# Substitutions in a minibinder against a YCII-related domain-containing protein

Target sequence: MKFLMLVFSDPARSSDEEPPVPIEQWVEEAYGSGKATDGDRLRPSAEARTIRRRDGEVRVTDGPATPAHVEIAGFDILECADMEEAIALAGRHPMATAGIIELRPAWPLDL

Starting minibinder: MIKLTKEDKKLIKELIKKYKLKFVKSKEEKNYILYELKNKDITVRIKFFKNKNVAIFFYDEKGYLYLYYIRVGKGKPFNYIYFYFFKKKKR

In silico complex, binder last:
């Protein structure tokens, strides 16, 4: 199963809680095994552009489509057996401790 | 036995040139080959995984991780910065 793993910074969270593993170990577990297949960090949401087409015209506005109190900082693409495995992997990521992680299962076309 | 590709060897040379690094060591582990490169300001550790993925870790002079990149197969490297996590990690 493919998952979009969204990584958020949470400016309201102030904690000294240690993650279960350092990021180096998480990278080995995820990318070294092939359970993560792509990812990147994202520029701040203020640099986003929101695009709509209305009455045949493209309209572009500055910023994200959905303003929020938390900031998307990055993403990974996961390939796990199921949601339970994806949660276990994501939960070990240091940003699950220091921030927030959201998993979105992909809904592939039937091919 | 893990073998470095031409692209892996090129990456090592490019990092040495770009950051003026000296080779420190390499070591084969079960699932990756580790390369360590260093100058007085930074240490760079590279993991070449069996599946041909590559992780590149950058540490400051105090040993704190401040930057890393991943290359998936032959793809372009991408990076991920979690500086709020790494400021509390001791070396």
């Amino acid at each position: 199963m493919k998952f979009l793993m969204l990584v958020f910074s949470d400016p309201a969270r102030s904690s000294d809680e240690e993650p279960p593993v350092p990021i180096e170990q998480w990278v080995e577990e995820a990318y070294g095994s092939g359970k993560a297949t792509d990812g990147d960090r994202l520029r701040p949401s203020a640099e986003a552009r929101t695009i709509r087409r209305r009455d045949g015209e493209v309209r572009v506005t500055d910023g994200p489509a959905t303003p929020a109190h938390v900031e998307i900082a990055g993403f990974d693409i996961l390939e796990c057996a199921d949601m339970e495995e994806a949660i276990a992997l994501a939960g070990r990521h240091p940003m699950a401790t220091a921030g927030i992680i959201e998993l979105r299962p992909a809904w592939p076309l039937d091919l | 036995m893990i073998k470095l590709t031409k692209e892996d060897k090129k990456l090592i040379k490019e990092l040495i040139k770009k950051y003026k690094l000296k080779f420190v060591k390499s070591k084969e582990e079960k699932n990756y080959i580790l390369y360590e490169l260093k100058n007085k300001d930074i240490t760079v550790r590279i993991k070449f995984f069996k599946n041909k993925n590559v992780a590149i870790f950058f540490y400051d002079e105090k040993g704190y991780l401040y930057l890393y990149y991943i290359r998936v197969g032959k793809g372009k490297p991408f990076n991920y910065i979690y500086f709020y996590f790494f400021k509390k990690k001791k070396r």

Every structure and every effect on binding reported here was computed, not measured.

1. Phe49Arg + Tyr68Pro + Lys88Glu was predicted to weaken binding greatly, and the complex could not be modelled reliably. Binder Phe49 had rested against target Glu28 and Gly32, and Tyr68 against target Ile23 and Val27, while Lys88 only grazed target Glu18. Losing aromatic cover of the target helix, or putting proline in a strand, may have been responsible.

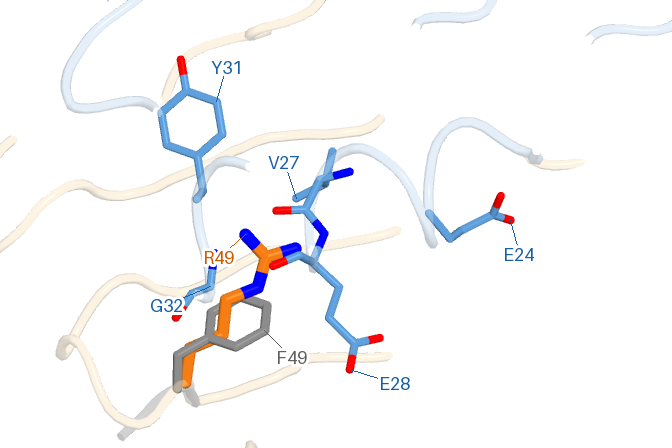
Phe49Arg overlaid on the earlier pose near target Val27, Glu28 and Gly32, with the old side chain gray, the new one orange and target residues blue. Here and below, any dashes link polar atoms that lie close in one sampled model; the text follows the consensus of the predictions, so the two can differ.

2. All told, the Val72Tyr + Phe85Trp + Phe86Leu candidate was expected to bind far more weakly. In the binder's loops, Val72 had touched target Tyr31 and Thr37, Phe85 target Pro94, Met95 and Ala98, and Phe86 target Ile23. The larger rings may not have fitted, but no dependable structure emerged to check this.

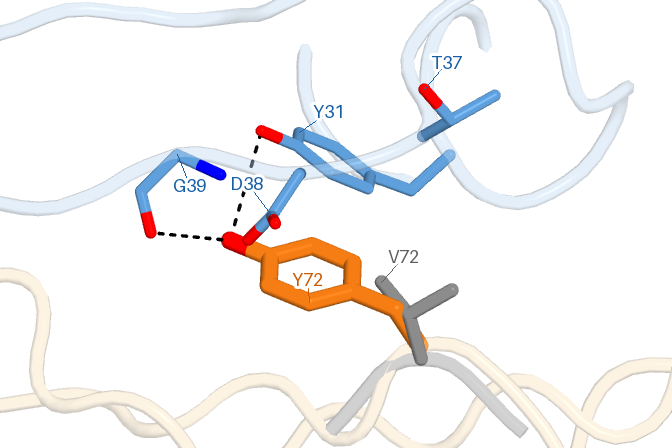
Val72Tyr beside target Tyr31, Thr37, Asp38 and Gly39.

3. Under Lys47Tyr + Tyr80Pro + Phe85Tyr, the modelled interaction was favoured, and this became the best design so far. Binder strand position 47 traded a salt bridge with target Glu28 for a hydrogen bond and packing with target Glu24. Tyrosine can supply both, through its hydroxyl and ring. In the loop, Pro80 only brushed target Asp40 and Arg41, and Tyr85 kept no lasting contact. Tyr47 was thus a plausible source of the gain, though it was not tested alone.

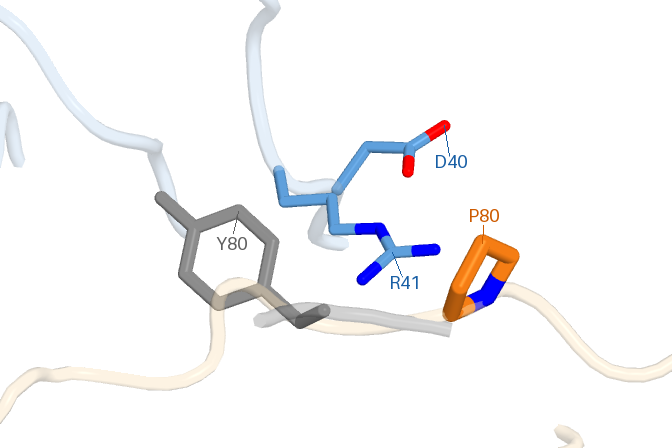
Tyr80Pro near target Asp40 and Arg41, with the old binder overlaid on the new pose.

4. Asn53Trp + Tyr82Glu was flagged for a large predicted loss of affinity, with no trustworthy pose. Binder Asn53, on a strand, had hydrogen-bonded to the backbone of target Tyr31, a role tryptophan may be too bulky to fill. Glutamate also put a charge where the loop's Tyr82 had lain against target Ala73.

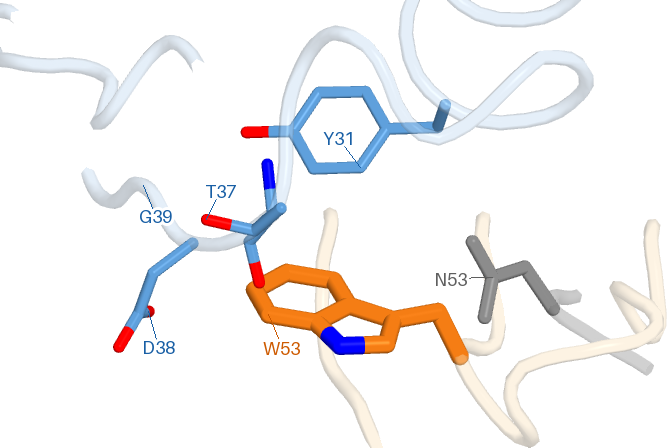
Asn53Trp beside target Tyr31, Thr37 and Asp38.

5. After Phe49His + Phe86Val, predicted affinity fell far below that of the best design so far, and the binder's placement was uncertain. Its Phe49 had covered target Val27, Glu28 and Gly32, and Phe86 had met target Pro94 and Ala98. Both replacements offered less nonpolar surface, which could explain the drop.

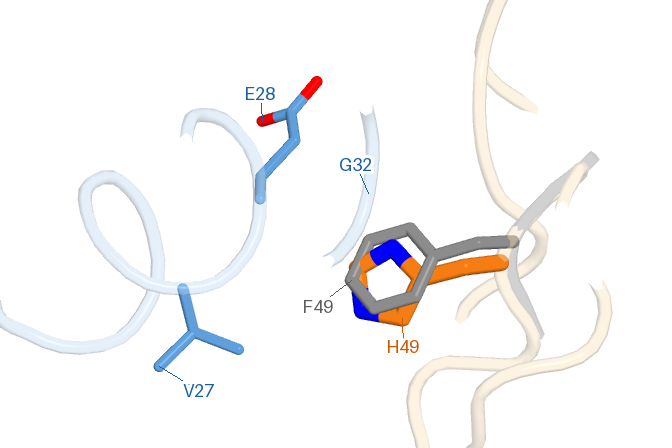
Phe49His overlaid on the earlier pose near target Val27, Glu28 and Gly32.

6. Leu65Arg was predicted to weaken binding. The binder's loop leucine had only skimmed target Ile23, whereas arginine leaned on it and formed a salt bridge with target Glu24. The contacts did not explain the loss, though the bridge may not have repaid the cost of taking charged groups out of water.

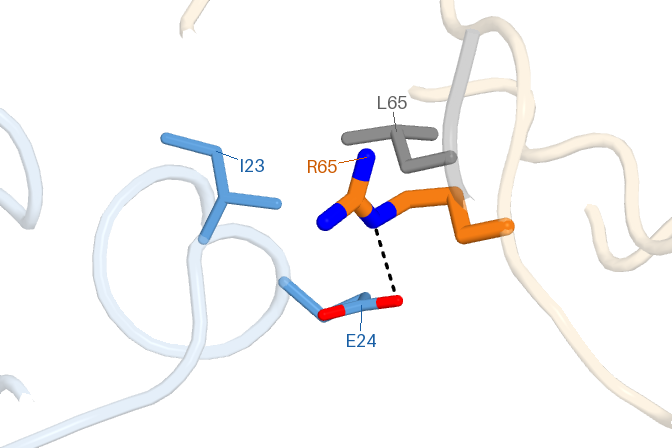
Leu65Arg beside target Ile23 and Glu24.

7. Overall, the Phe49Ser + Ile81Tyr candidate was computed to bind much more weakly, without a credible pose. Serine removed the binder ring that covered target Val27, Glu28 and Gly32, probably a costly loss because glycine leaves room for a flat neighbour. Tyrosine also added bulk where Ile81 had made slight contact with target Asp40 and Arg41.

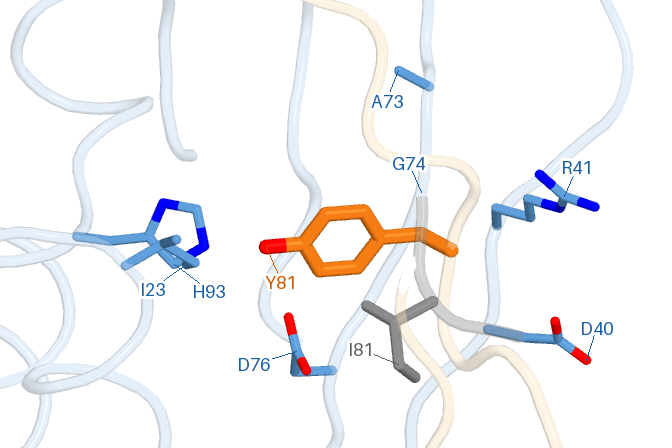
Ile81Tyr overlaid on the earlier pose near target Asp40, Arg41 and Asp76.

8. With Leu65Arg + Phe86His, the predicted interaction was disfavoured. Binder Arg65 again paired with target Glu24, while His86 lost the phenylalanine's hold on target Pro94 and Ala98. The binder shifted, bringing its Tyr82, Phe83 and Lys88 against target Pro94, Met95 and Asp16, respectively. Since Leu65Arg had fared worse alone, the histidine's share was unclear.

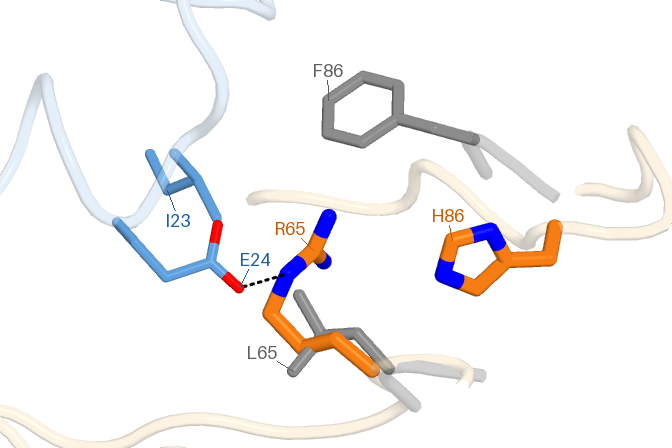
Phe86His and Leu65Arg with target Ile23 and Glu24, the old binder overlaid on the new pose.

9. Asn53Tyr + Ile70Trp signalled a steep loss of computed affinity and left the pose unresolved. On the binder's strands, Asn53 had bonded to the backbone of target Tyr31, and Ile70 had nestled against target Val27 and Tyr31. Large rings at both sites probably crowded the helix.

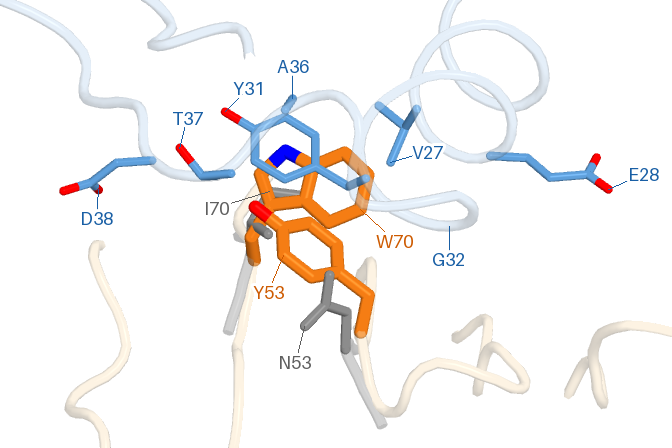
Asn53Tyr and Ile70Trp overlaid on the earlier pose near target Val27, Tyr31 and Gly32.

10. After Tyr19His, predicted affinity was about level with the best design so far, and the substitution was not kept. Neither side chain, in the binder's first helix, made sustained contact with the target.

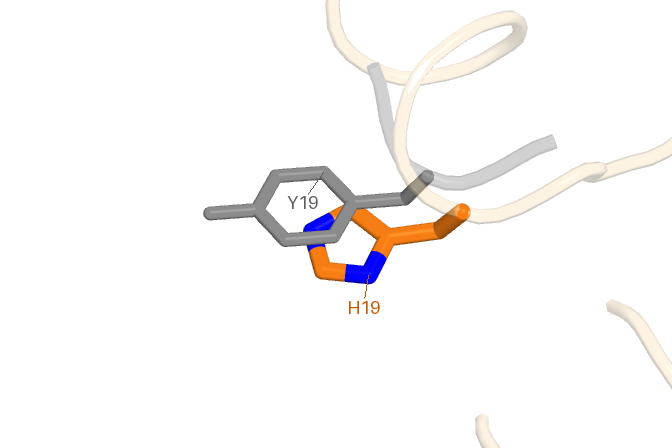
Tyr19His, with no target residue close enough to draw.

11. Asn53Asp + Tyr84His was expected to weaken binding sharply, and no reliable complex was obtained. Aspartate is close to asparagine in size but lacks its amide hydrogens, so it probably could not keep the bond to the backbone of target Tyr31. Histidine also shrank the binder loop ring that had touched target Met95.

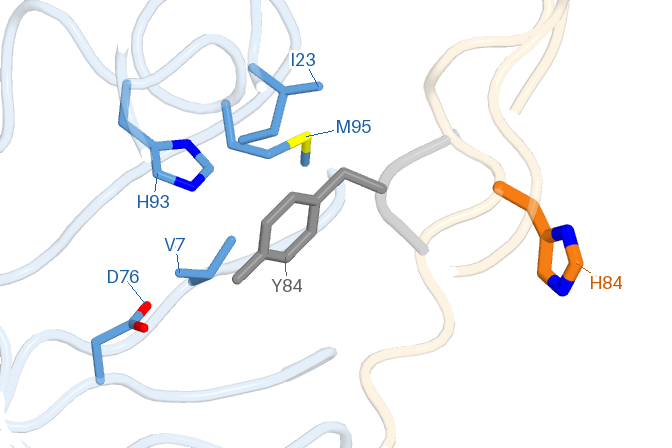
Tyr84His overlaid on the earlier pose near target His93 and Met95.

12. Taken together, Tyr59His + Tyr68Phe + Phe86Ile gave a candidate predicted to bind more weakly. Binder strand position 59 lost its hydrogen bond to target Glu24, perhaps because histidine is shorter. Phe68 still covered target Ile23 and Val27, while Ile86 kept target Ala98 but lost Pro94. A new bond from binder Asn79 to the backbone of target Gly39 apparently did not compensate.

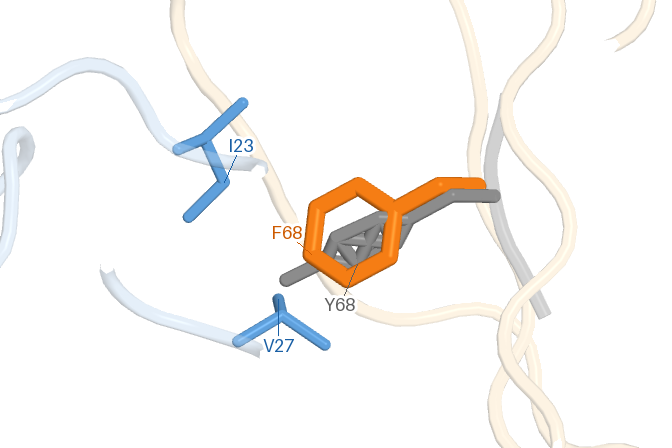
Tyr68Phe beside target Ile23 and Val27.

13. Under Phe49Leu + Ile70Thr + Tyr82Phe, the modelled interaction was strongly disfavoured and the pose doubtful. Leucine and threonine reduced the binder's nonpolar surface against the target helix around Val27, and Phe82 dropped the hydroxyl from a ring beside target Ala73. Any of these could have contributed.

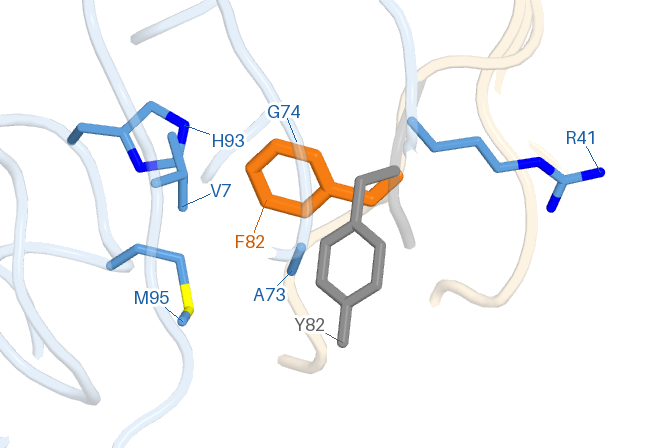
Tyr82Phe overlaid on the earlier pose near target Val7, Ala73 and His93.

14. Ile81Met + Lys88Glu was flagged for a predicted affinity gain, and both substitutions were carried forward. Binder Met81 only grazed target Arg41, and position 88 had no persistent contact before or after, so their own contacts did not explain the gain. The loop may have settled differently. Lys88Glu had also been in the first candidate, suggesting that the other substitutions caused that loss.

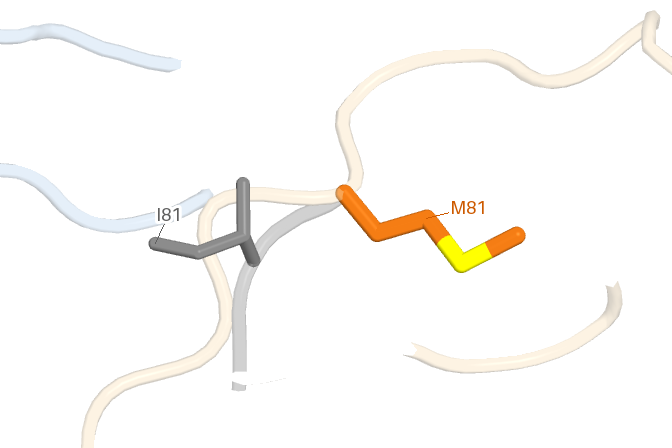
Ile81Met with the old binder overlaid on the new pose and no target residue close enough to draw.

15. After Asn79Gly + Tyr82Met, computed affinity lay far below that of the best design so far. Binder Tyr82 had been lodged among target Val7, Arg41, Ala73, Gly74, His93 and Met95, hydrogen-bonding to target Asp76 and the Phe75 backbone. Methionine, lacking ring and hydroxyl, reached only target His93, Pro94 and Met95. Gly79 exchanged a backbone pairing with target Arg41 for a bond to Asp40. The pose moved, and binder Arg45 and Tyr47 lost their polar links to target Glu24, suggesting that the loop helped position the whole binder.

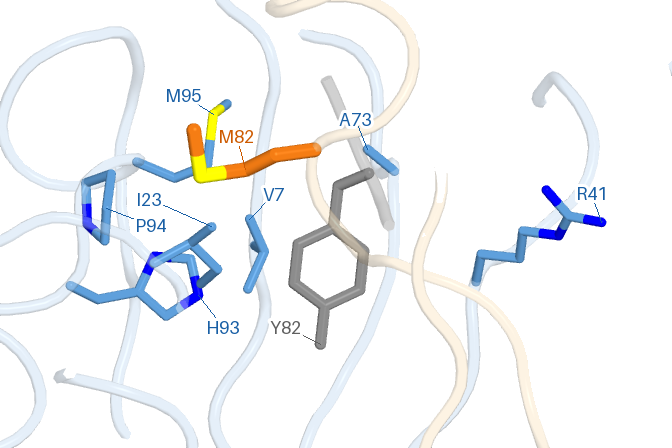
Tyr82Met among target Val7, Ala73, His93, Pro94 and Met95.

16. Phe57Pro + Tyr68Leu + Phe86Tyr was predicted to weaken binding severely, leaving no convincing pose. Binder Phe57 had lain against target Glu24 and Val27, Tyr68 against target Ile23, and Phe86 against target Pro94. Proline lacks a backbone amide hydrogen and may have disrupted the strand, just as the sheet lost aromatic surface.

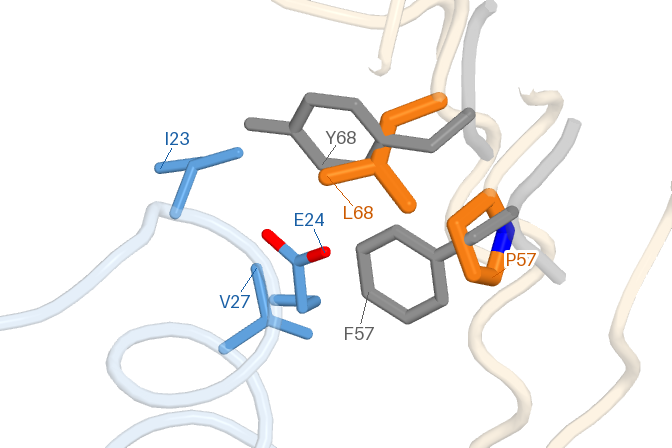
Tyr68Leu and Phe57Pro beside target Ile23, Glu24 and Val27.

17. On balance, the Tyr47Phe + Tyr59Leu + Tyr68Lys candidate was expected to bind far more weakly, and could not be placed with confidence. It removed the binder hydroxyls that bonded to target Glu24 and introduced a charge where Tyr68 had met the nonpolar target Ile23. Either change could have mattered.

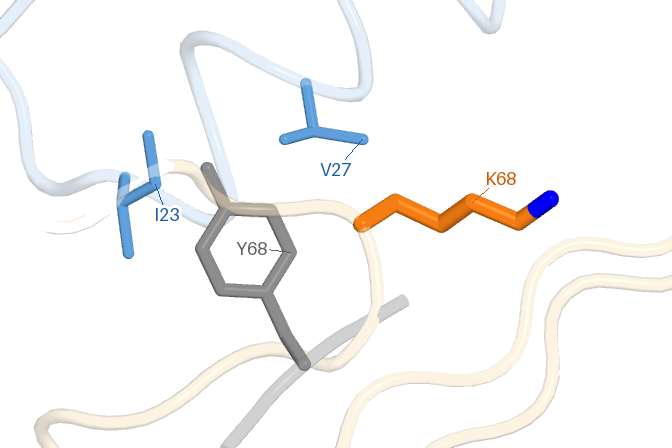
Tyr68Lys overlaid on the earlier pose near target Ile23 and Val27.

18. With Pro77Lys, the predicted interaction was favoured, and the substitution was kept. Neither loop residue touched the target consistently, and binder Phe86 lost contact with target Pro94, so the contacts offered no explanation. Greater loop freedom or added positive charge near an acidic target may have helped.

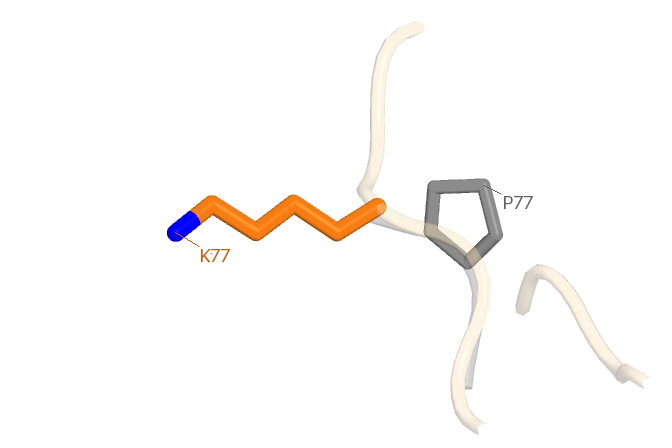
Pro77Lys, with no target residue close enough to draw.

The best design overall combined Lys47Tyr + Pro77Lys + Tyr80Pro + Ile81Met + Phe85Tyr + Lys88Glu. It was predicted to bind far better than the starting minibinder, with a confidently modelled interface.

Final minibinder: MIKLTKEDKKLIKELIKKYKLKFVKSKEEKNYILYELKNKDITVRIYFFKNKNVAIFFYDEKGYLYLYYIRVGKGKKFNPMYFYYFKEKKR

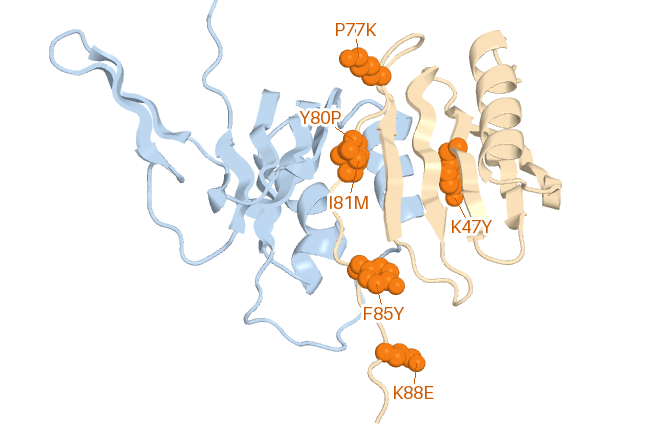
The final complex, with the target pale blue, the binder pale orange and side chains that differ from the start as orange spheres.

The predictions favour a binder sheet that covers the target helix from Ile23 to Gly32 with aromatic and nonpolar side chains: Phe49, Phe57, Tyr68 and Ile70, with Tyr32 and the loop's Val72 alongside. Target Glu24 is served by the hydroxyls of binder Tyr47 and Tyr59 and a salt bridge from Arg45. Small amides at binder positions 51 and 53 suit the target backbone at Tyr31 and Gly32.

In the binder's loop, the models favour residues 79 to 81 running along target Asp38 to Arg41, with Asn79 and the Pro80 backbone making hydrogen bonds. They also favour tyrosine at 82, against target Arg41, Ala73 and Met95, and at 84, against target Met95 and Ala98.

The predictions argue against arginine at binder position 65 and, less directly, against proline in the strands, bulk or negative charge at 53, and replacing Phe49, Tyr82 or the tyrosines that bond to target Glu24. Those latter cautions come from combined substitutions, so the contribution of each remains an inference.